The target is a sugar phosphate isomerase from Nonomuraea.

Target sequence: MNEWTTQAVRQTRADPESAHRLFPQAERKGGPRARPALLALLDAGTIEALYRNGDAGERLSILRALPDLDLGPAALPIVEDALRTNDTRLIAAALGPYGSRWLDDHAFRQGVLKCVFMSIPLAEVDGLDRRHDAELTRMLADHAAERRAAGRTVPEDVLERLR

Starting minibinder sequence: MFSDEEITRALVEAIRQYEGRGLEEVFEAAKELGLIDDSNAERFFREAKKHLKSSILRDEIDYFLERARR

All structures and binding outcomes described here are computed, and none has been measured.

The first candidate carries L52H, in a binder loop where the leucine only grazes target E146. The replacement is computed to be strongly unfavorable, and the binder can no longer be placed reliably on the target. So marginal a contact does not explain a loss of this size. The starting design remains the reference, the best design so far and the basis for further replacements.

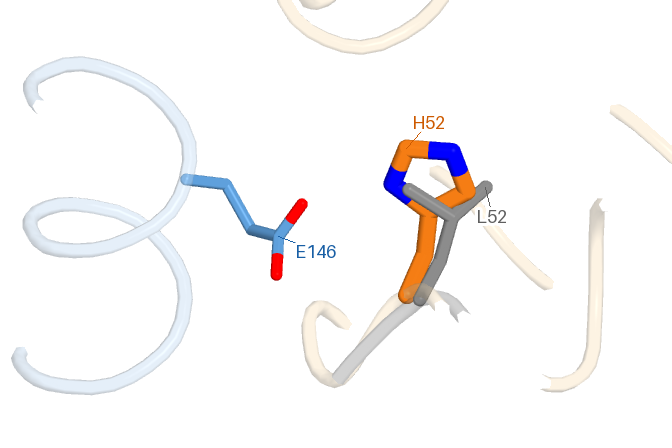
L52H beside target E146, overlaid on the starting pose, with the old side chain in gray, the new one in orange and the target in blue. Each close-up shows one of several predicted models, with close polar atoms joined by dashes; some don't hold up in repeat predictions, and the text doesn't count them.

The next candidate combines S55G, E60Q and Y63F in the binder's fourth helix. S55 lightly touches target Q110, L113 and M139; E60 forms a salt bridge with target K114 and rests against F117; Y63 lies against target R84. The result is a far poorer predicted binder, with no dependable pose. Glycine may loosen the helix and glutamine gives up a charge pair, but their effects cannot be separated.

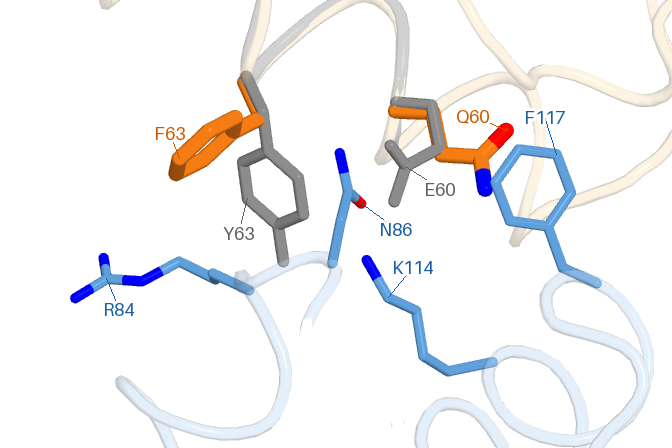
E60Q and Y63F overlaid on the starting pose, with target R84, N86, K114 and F117.

S54T, E60G and Y63F again alter the helix positions facing target K114, F117 and R84, along with a loop serine that hydrogen-bonds to target H143 and sits against E146. The predicted effect is strongly negative, and the binding mode is uncertain. Glycine removes the side chain that paired with target K114, and branched threonine may fit poorly in the serine's place.

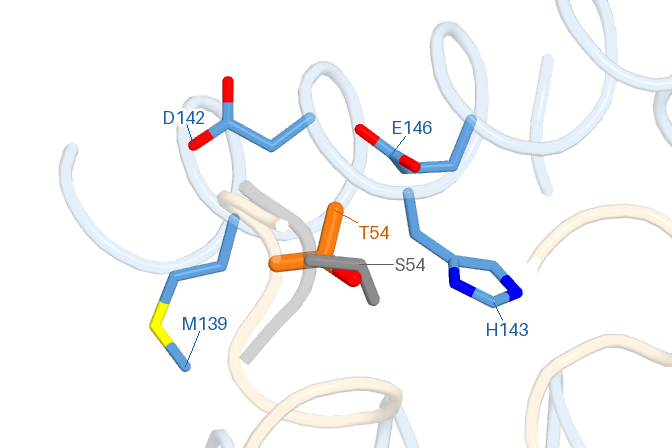
S54T overlaid on the starting pose, near target M139, D142, H143 and E146.

Y18A and L57Y change a first-helix tyrosine that skims target F117 and R152 and a fourth-helix leucine that packs against target F117 and E146. Together they give a large predicted gain, and this candidate becomes the reference. Binder Y57 keeps the leucine's partners and also reaches target H143, which binder I56 ceases to touch. Binder R21 now lies against target F117 and hydrogen-bonds to its backbone, while the backbone of binder S54 bonds to target E146. The larger ring at position 57 plausibly fills the space between the target's aromatic residues better, although Y18A may also contribute.

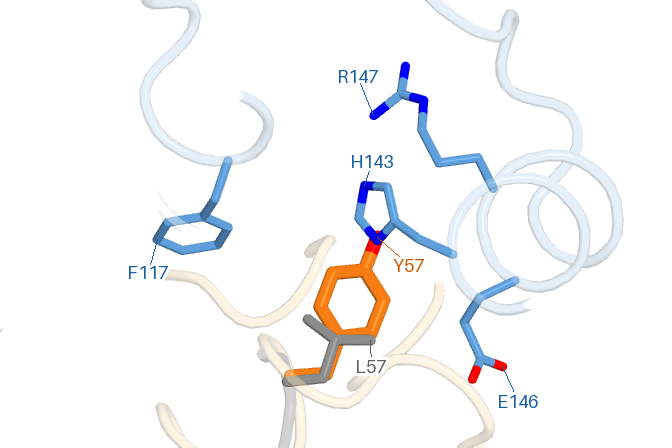
L57Y among target F117, H143, E146 and R147.

R16K, S54L and Y57Q are made on this new reference. Binder R16, in the first helix, forms a salt bridge with target E146 and touches A149, while binder S54 and Y57 both engage target H143 and E146. The combination is predicted to impair binding severely and yields no reliable complex. Losing both the serine hydroxyl and the aromatic ring may leave this part of the target poorly matched.

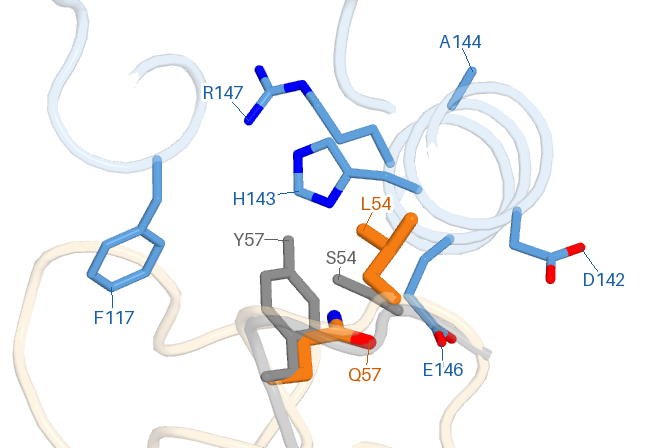
S54L and Y57Q overlaid on the reference pose, near target F117, H143, E146 and R147.

E19D shortens a binder loop residue that forms salt bridges with target R147 and R152, and the accompanying Y57H changes the ring lying against target F117, H143 and E146. A large predicted loss follows, with no settled pose. Aspartate keeps the charge and histidine remains aromatic, so reach and size may matter at one or both positions.

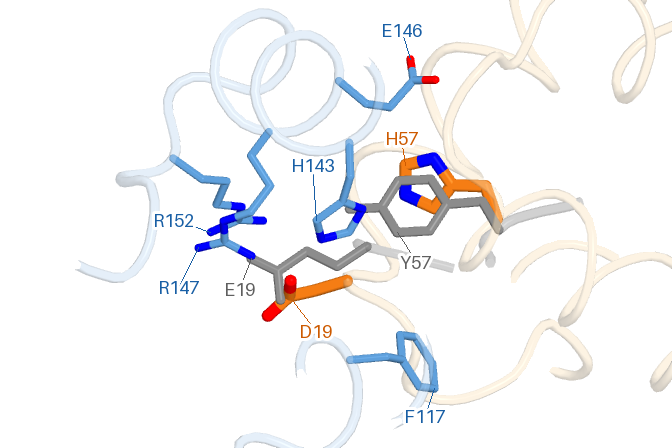
Y57H and E19D overlaid on the reference pose, with target F117, H143, E146, R147 and R152.

Another candidate pairs E24D, at a second-helix position with no persistent target contact, with D59Q, where the fourth-helix aspartate hydrogen-bonds to target Q110. Predicted binding is essentially unchanged, and neither replacement is retained. Binder Q59 preserves the hydrogen bond and also packs against target Q110, suggesting that a neutral polar group can serve here. Among other shifts, binder G20 gains a backbone bond to target F117 as binder R21 loses its hold on that residue.

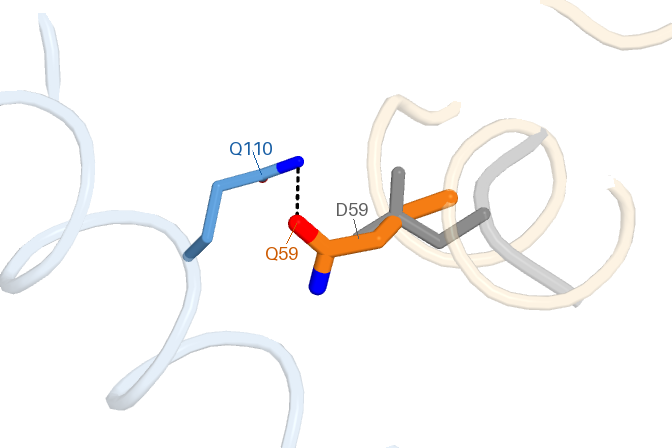
D59Q beside target Q110.

R16H, S54D and Y57E replace the binder arginine, serine and tyrosine that all contact target E146. The set is computed to be highly unfavorable, and no trustworthy pose emerges. Repulsion is a likely contributor, since the target glutamate loses a positive partner and acquires acidic neighbors.

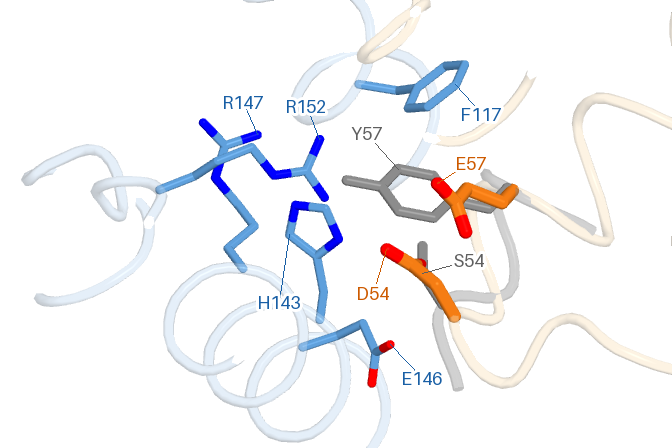
S54D and Y57E with target F117, H143, E146, R147 and R152.

E19D and S54D are next combined with I56Y. Binder E19 pairs with target R147 and R152, binder S54 bonds to target H143, and I56, in the binder's fourth helix, nestles against target L113, K114 and F117. This is a much poorer predicted binder, whose placement is unresolved. Shorter reach, an acid near target E146 and added bulk could each be responsible.

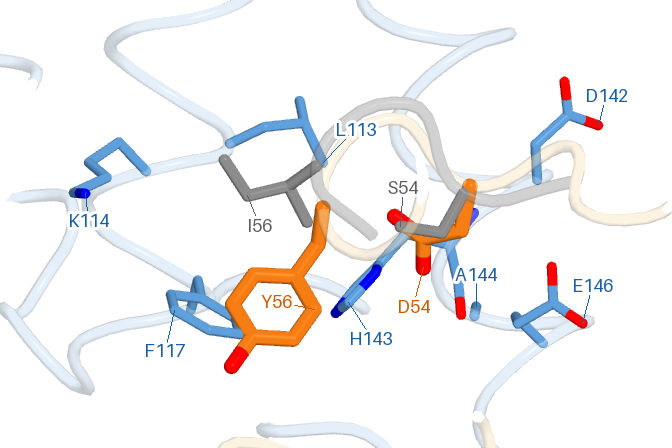
I56Y and S54D overlaid on the reference pose, near target L113, K114, F117, H143 and E146.

I56Y alone isolates the position facing target L113, K114 and F117. Its predicted effect is strongly negative. The tyrosine touches the same residues, but contacts shift elsewhere: binder R16 leaves target A149, binder R21 loses its bond to the target F117 backbone, and the backbone of binder G20 bonds to target K114. The ring is probably too bulky for this site and disturbs how the binder sits.

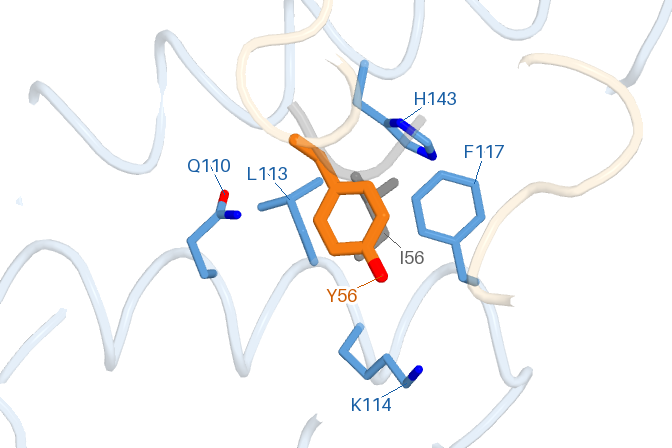
I56Y among target Q110, L113, K114, F117 and H143.

R16K and G20N change the arginine paired with target E146 and a loop glycine that brushes target F117. They bring a large predicted loss, leaving the complex ill defined. Lysine may not reproduce the arginine's geometry, or the loop may need glycine's conformational freedom.

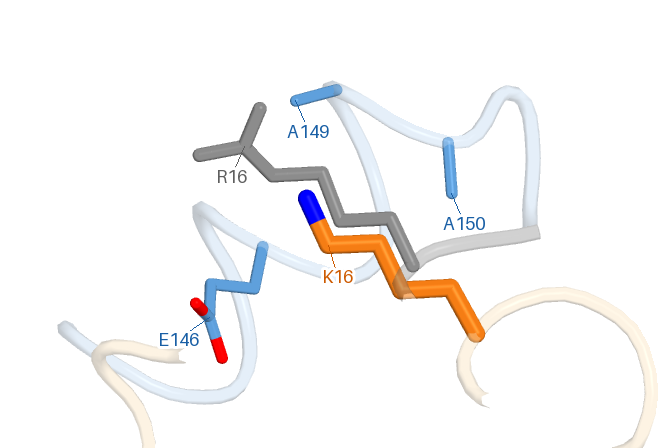
R16K near target E146, A149 and A150.

In the candidate carrying R21Y and S54L, both replacements fall in binder loops. R21 packs against target F117 and bonds to its backbone, and S54 bonds to target H143 and E146. Binding is predicted to be greatly impaired, with no credible pose. Every candidate so far that enlarges S54 fares badly, which is consistent with a tight polar site, although each also carries other replacements.

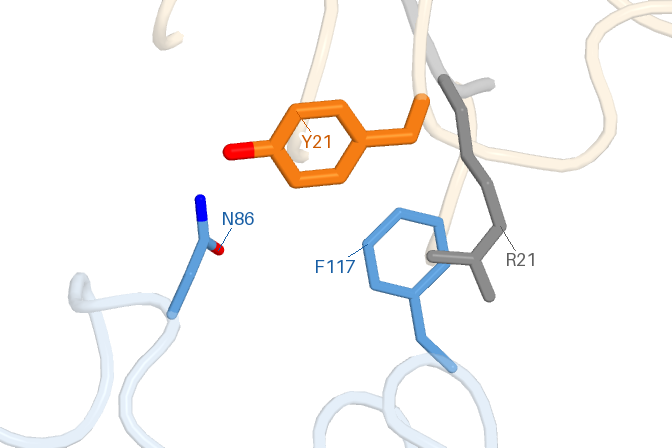
R21Y overlaid on the reference pose, beside target N86 and F117.

R16Y, Q17G and Y63F are then introduced together. In the reference, R16 contacts target E146 and A149, the Q17 backbone bonds to target R152, and Y63 rests on target R84. The candidate is a better predicted binder and becomes the reference. Binder Y16 hydrogen-bonds to target E146, packs against E146, A150 and R152, and bonds through its backbone to target R147. Binder G17 has little contact with target R152, which now forms a salt bridge with binder E13 in place of E19. Binder F63 still rests on target R84. The broader packing of Y16 may outweigh the lost arginine salt bridge, but the gain belongs to the three replacements jointly.

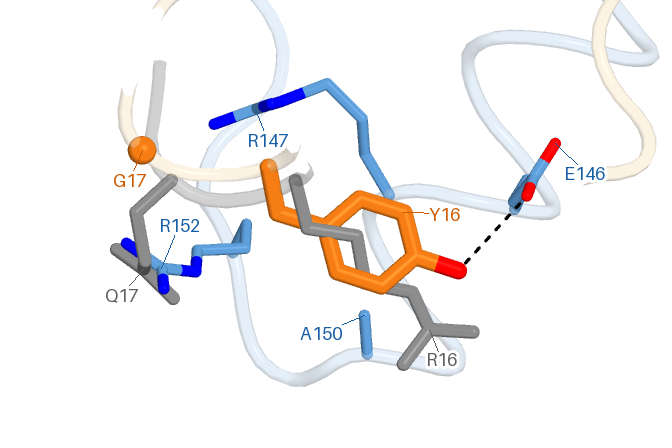
R16Y and Q17G with target E146, R147, A150 and R152, the earlier binder overlaid on the candidate's pose.

Y16L exchanges the tyrosine spanning target E146, A150 and R152 for an aliphatic side chain. The replacement is computed to be unfavorable. Leucine retains the packing against target A150 and R152 and the backbone bond to R147, but no longer contacts E146. This single change suggests that the tyrosine's reach and hydrogen bond to the target glutamate are useful.

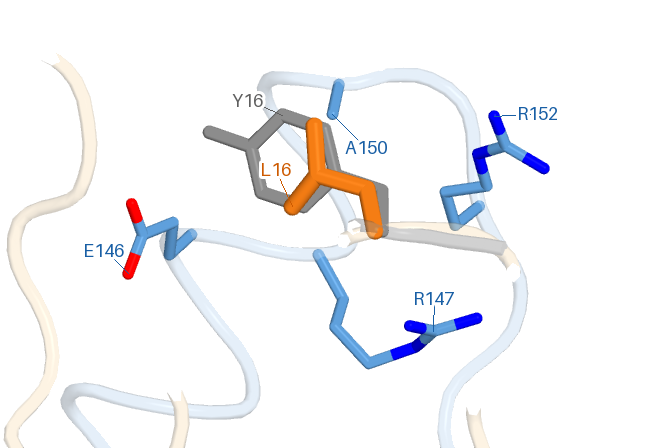
Y16L with target E146, R147, A150 and R152.

I56V trims one carbon from a side chain that, in the current reference, lies against target L113, V116, F117 and H143. It is predicted to improve binding and is carried forward into the reference. Valine keeps all of these partners, while farther along the helix binder D59 gains packing against target Q110 and binder F63 against target K114. A smaller residue may let the helix settle more closely, a reading that also fits the predicted loss with tyrosine.

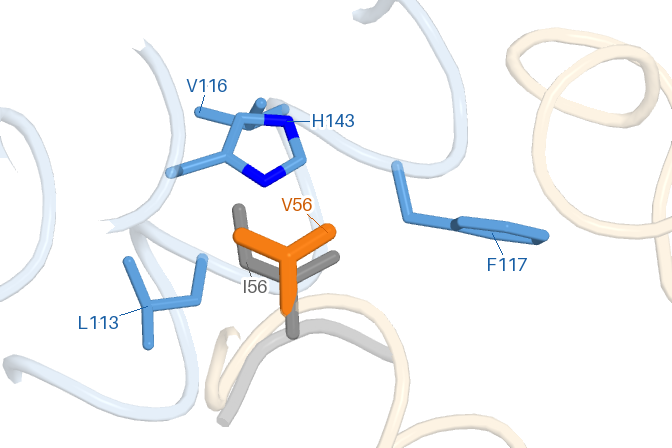
I56V among target L113, V116, F117 and H143.

Y16V and R67S alter the tyrosine bonded to target E146 and a fourth-helix arginine that bonds to the backbone of target R84 while lying near the like charge of K114. The predicted loss is large. Binder V16 keeps only its packing against target A150 and its backbone bond to R147, binder S67 makes no lasting contact, and binder E13 loses its bonds to target R152. Both new side chains appear too short, and any relief of repulsion fails to compensate.

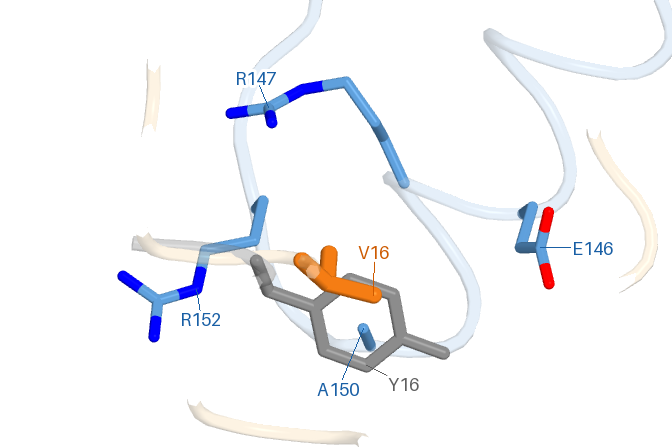
Y16V with target E146, R147, A150 and R152.

L23I changes a second-helix leucine resting on target F117, and is paired with R67Q at the arginine bonded to the target R84 backbone. The predicted effect is negative. Both contacts survive, although binder E24 loses a hydrogen bond to target N86 that is present in the reference. Branching at position 23 might shift the helix, but the contacts do not clearly explain the result.

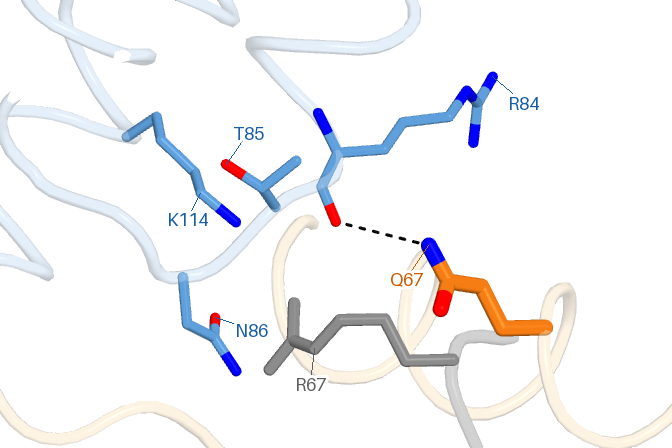
R67Q near target R84, T85, N86 and K114.

E60Q, now on its own, neutralizes the glutamate that forms a salt bridge with target K114 and packs against K114 and F117. It is predicted to impair binding. Glutamine keeps the packing but offers only a hydrogen bond to the lysine, and binder E19 loses packing against target F117 and R147 and a bond to H143. Because the two side chains are nearly the same size, the missing charge is the likely cause.

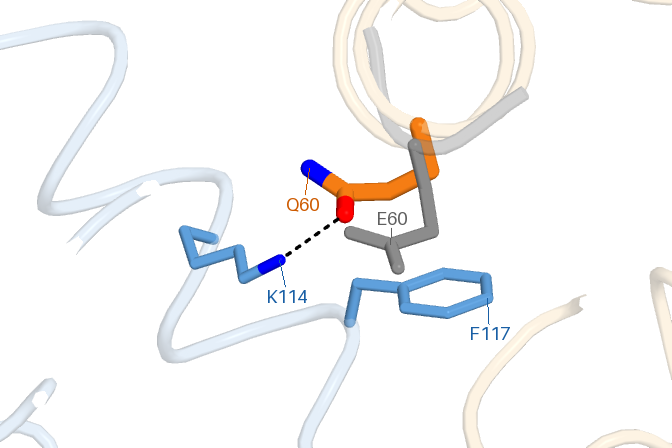
E60Q beside target K114 and F117.

The best design overall is therefore the reference established by I56V. It carries R16Y, Q17G, Y18A, I56V, L57Y and Y63F, has a confidently modelled interface, and is a far better predicted binder than the starting design.

Final sequence: MFSDEEITRALVEAIYGAEGRGLEEVFEAAKELGLIDDSNAERFFREAKKHLKSSVYRDEIDFFLERARR

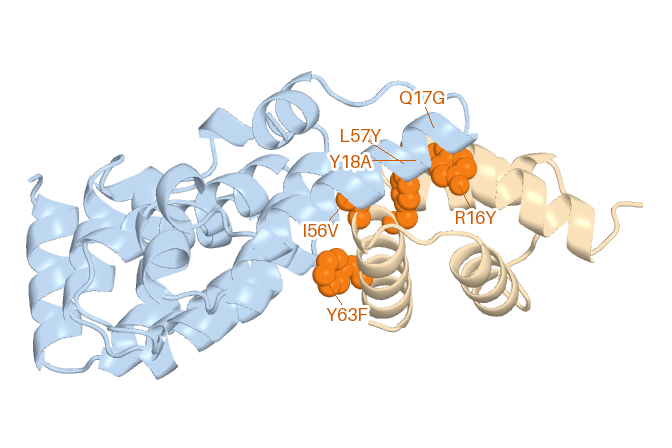
The whole final complex, with the target in pale blue, the binder in pale orange and the side chains that differ from the start as orange spheres.

The predictions favor a binder that covers target F117 and H143 with side chains of well-matched size. At binder position 56 this means a small hydrophobic residue, with valine preferred to isoleucine and tyrosine strongly disfavored. At position 57 they favor a tyrosine, which in the final model packs against target F117, H143 and E146 and hydrogen-bonds to R147, although its contribution is never isolated. A second tyrosine, at binder position 16, spans target E146, A150 and R152 and is preferred to shorter aliphatic residues.

Around this center, the predictions favor acidic binder residues opposite the target's basic ones: E60 with target K114, which has the most direct support, E19 with target R147, and E13 with target R152. The final model also keeps small residues in the binder loops, with S54 against target H143 and G20 along the backbone of target F117, while binder F63, E66 and R67 engage target R84. Binder position 59 appears to accept either aspartate or glutamine opposite target Q110. The changes most clearly disfavored are bulk at binder position 56, loss of charge at 60, loss of the tyrosine at 16 and, for reasons the contacts leave open, histidine at 52. Evidence from combined replacements also argues against enlarging binder S54, shortening E19, or placing acids beside target E146.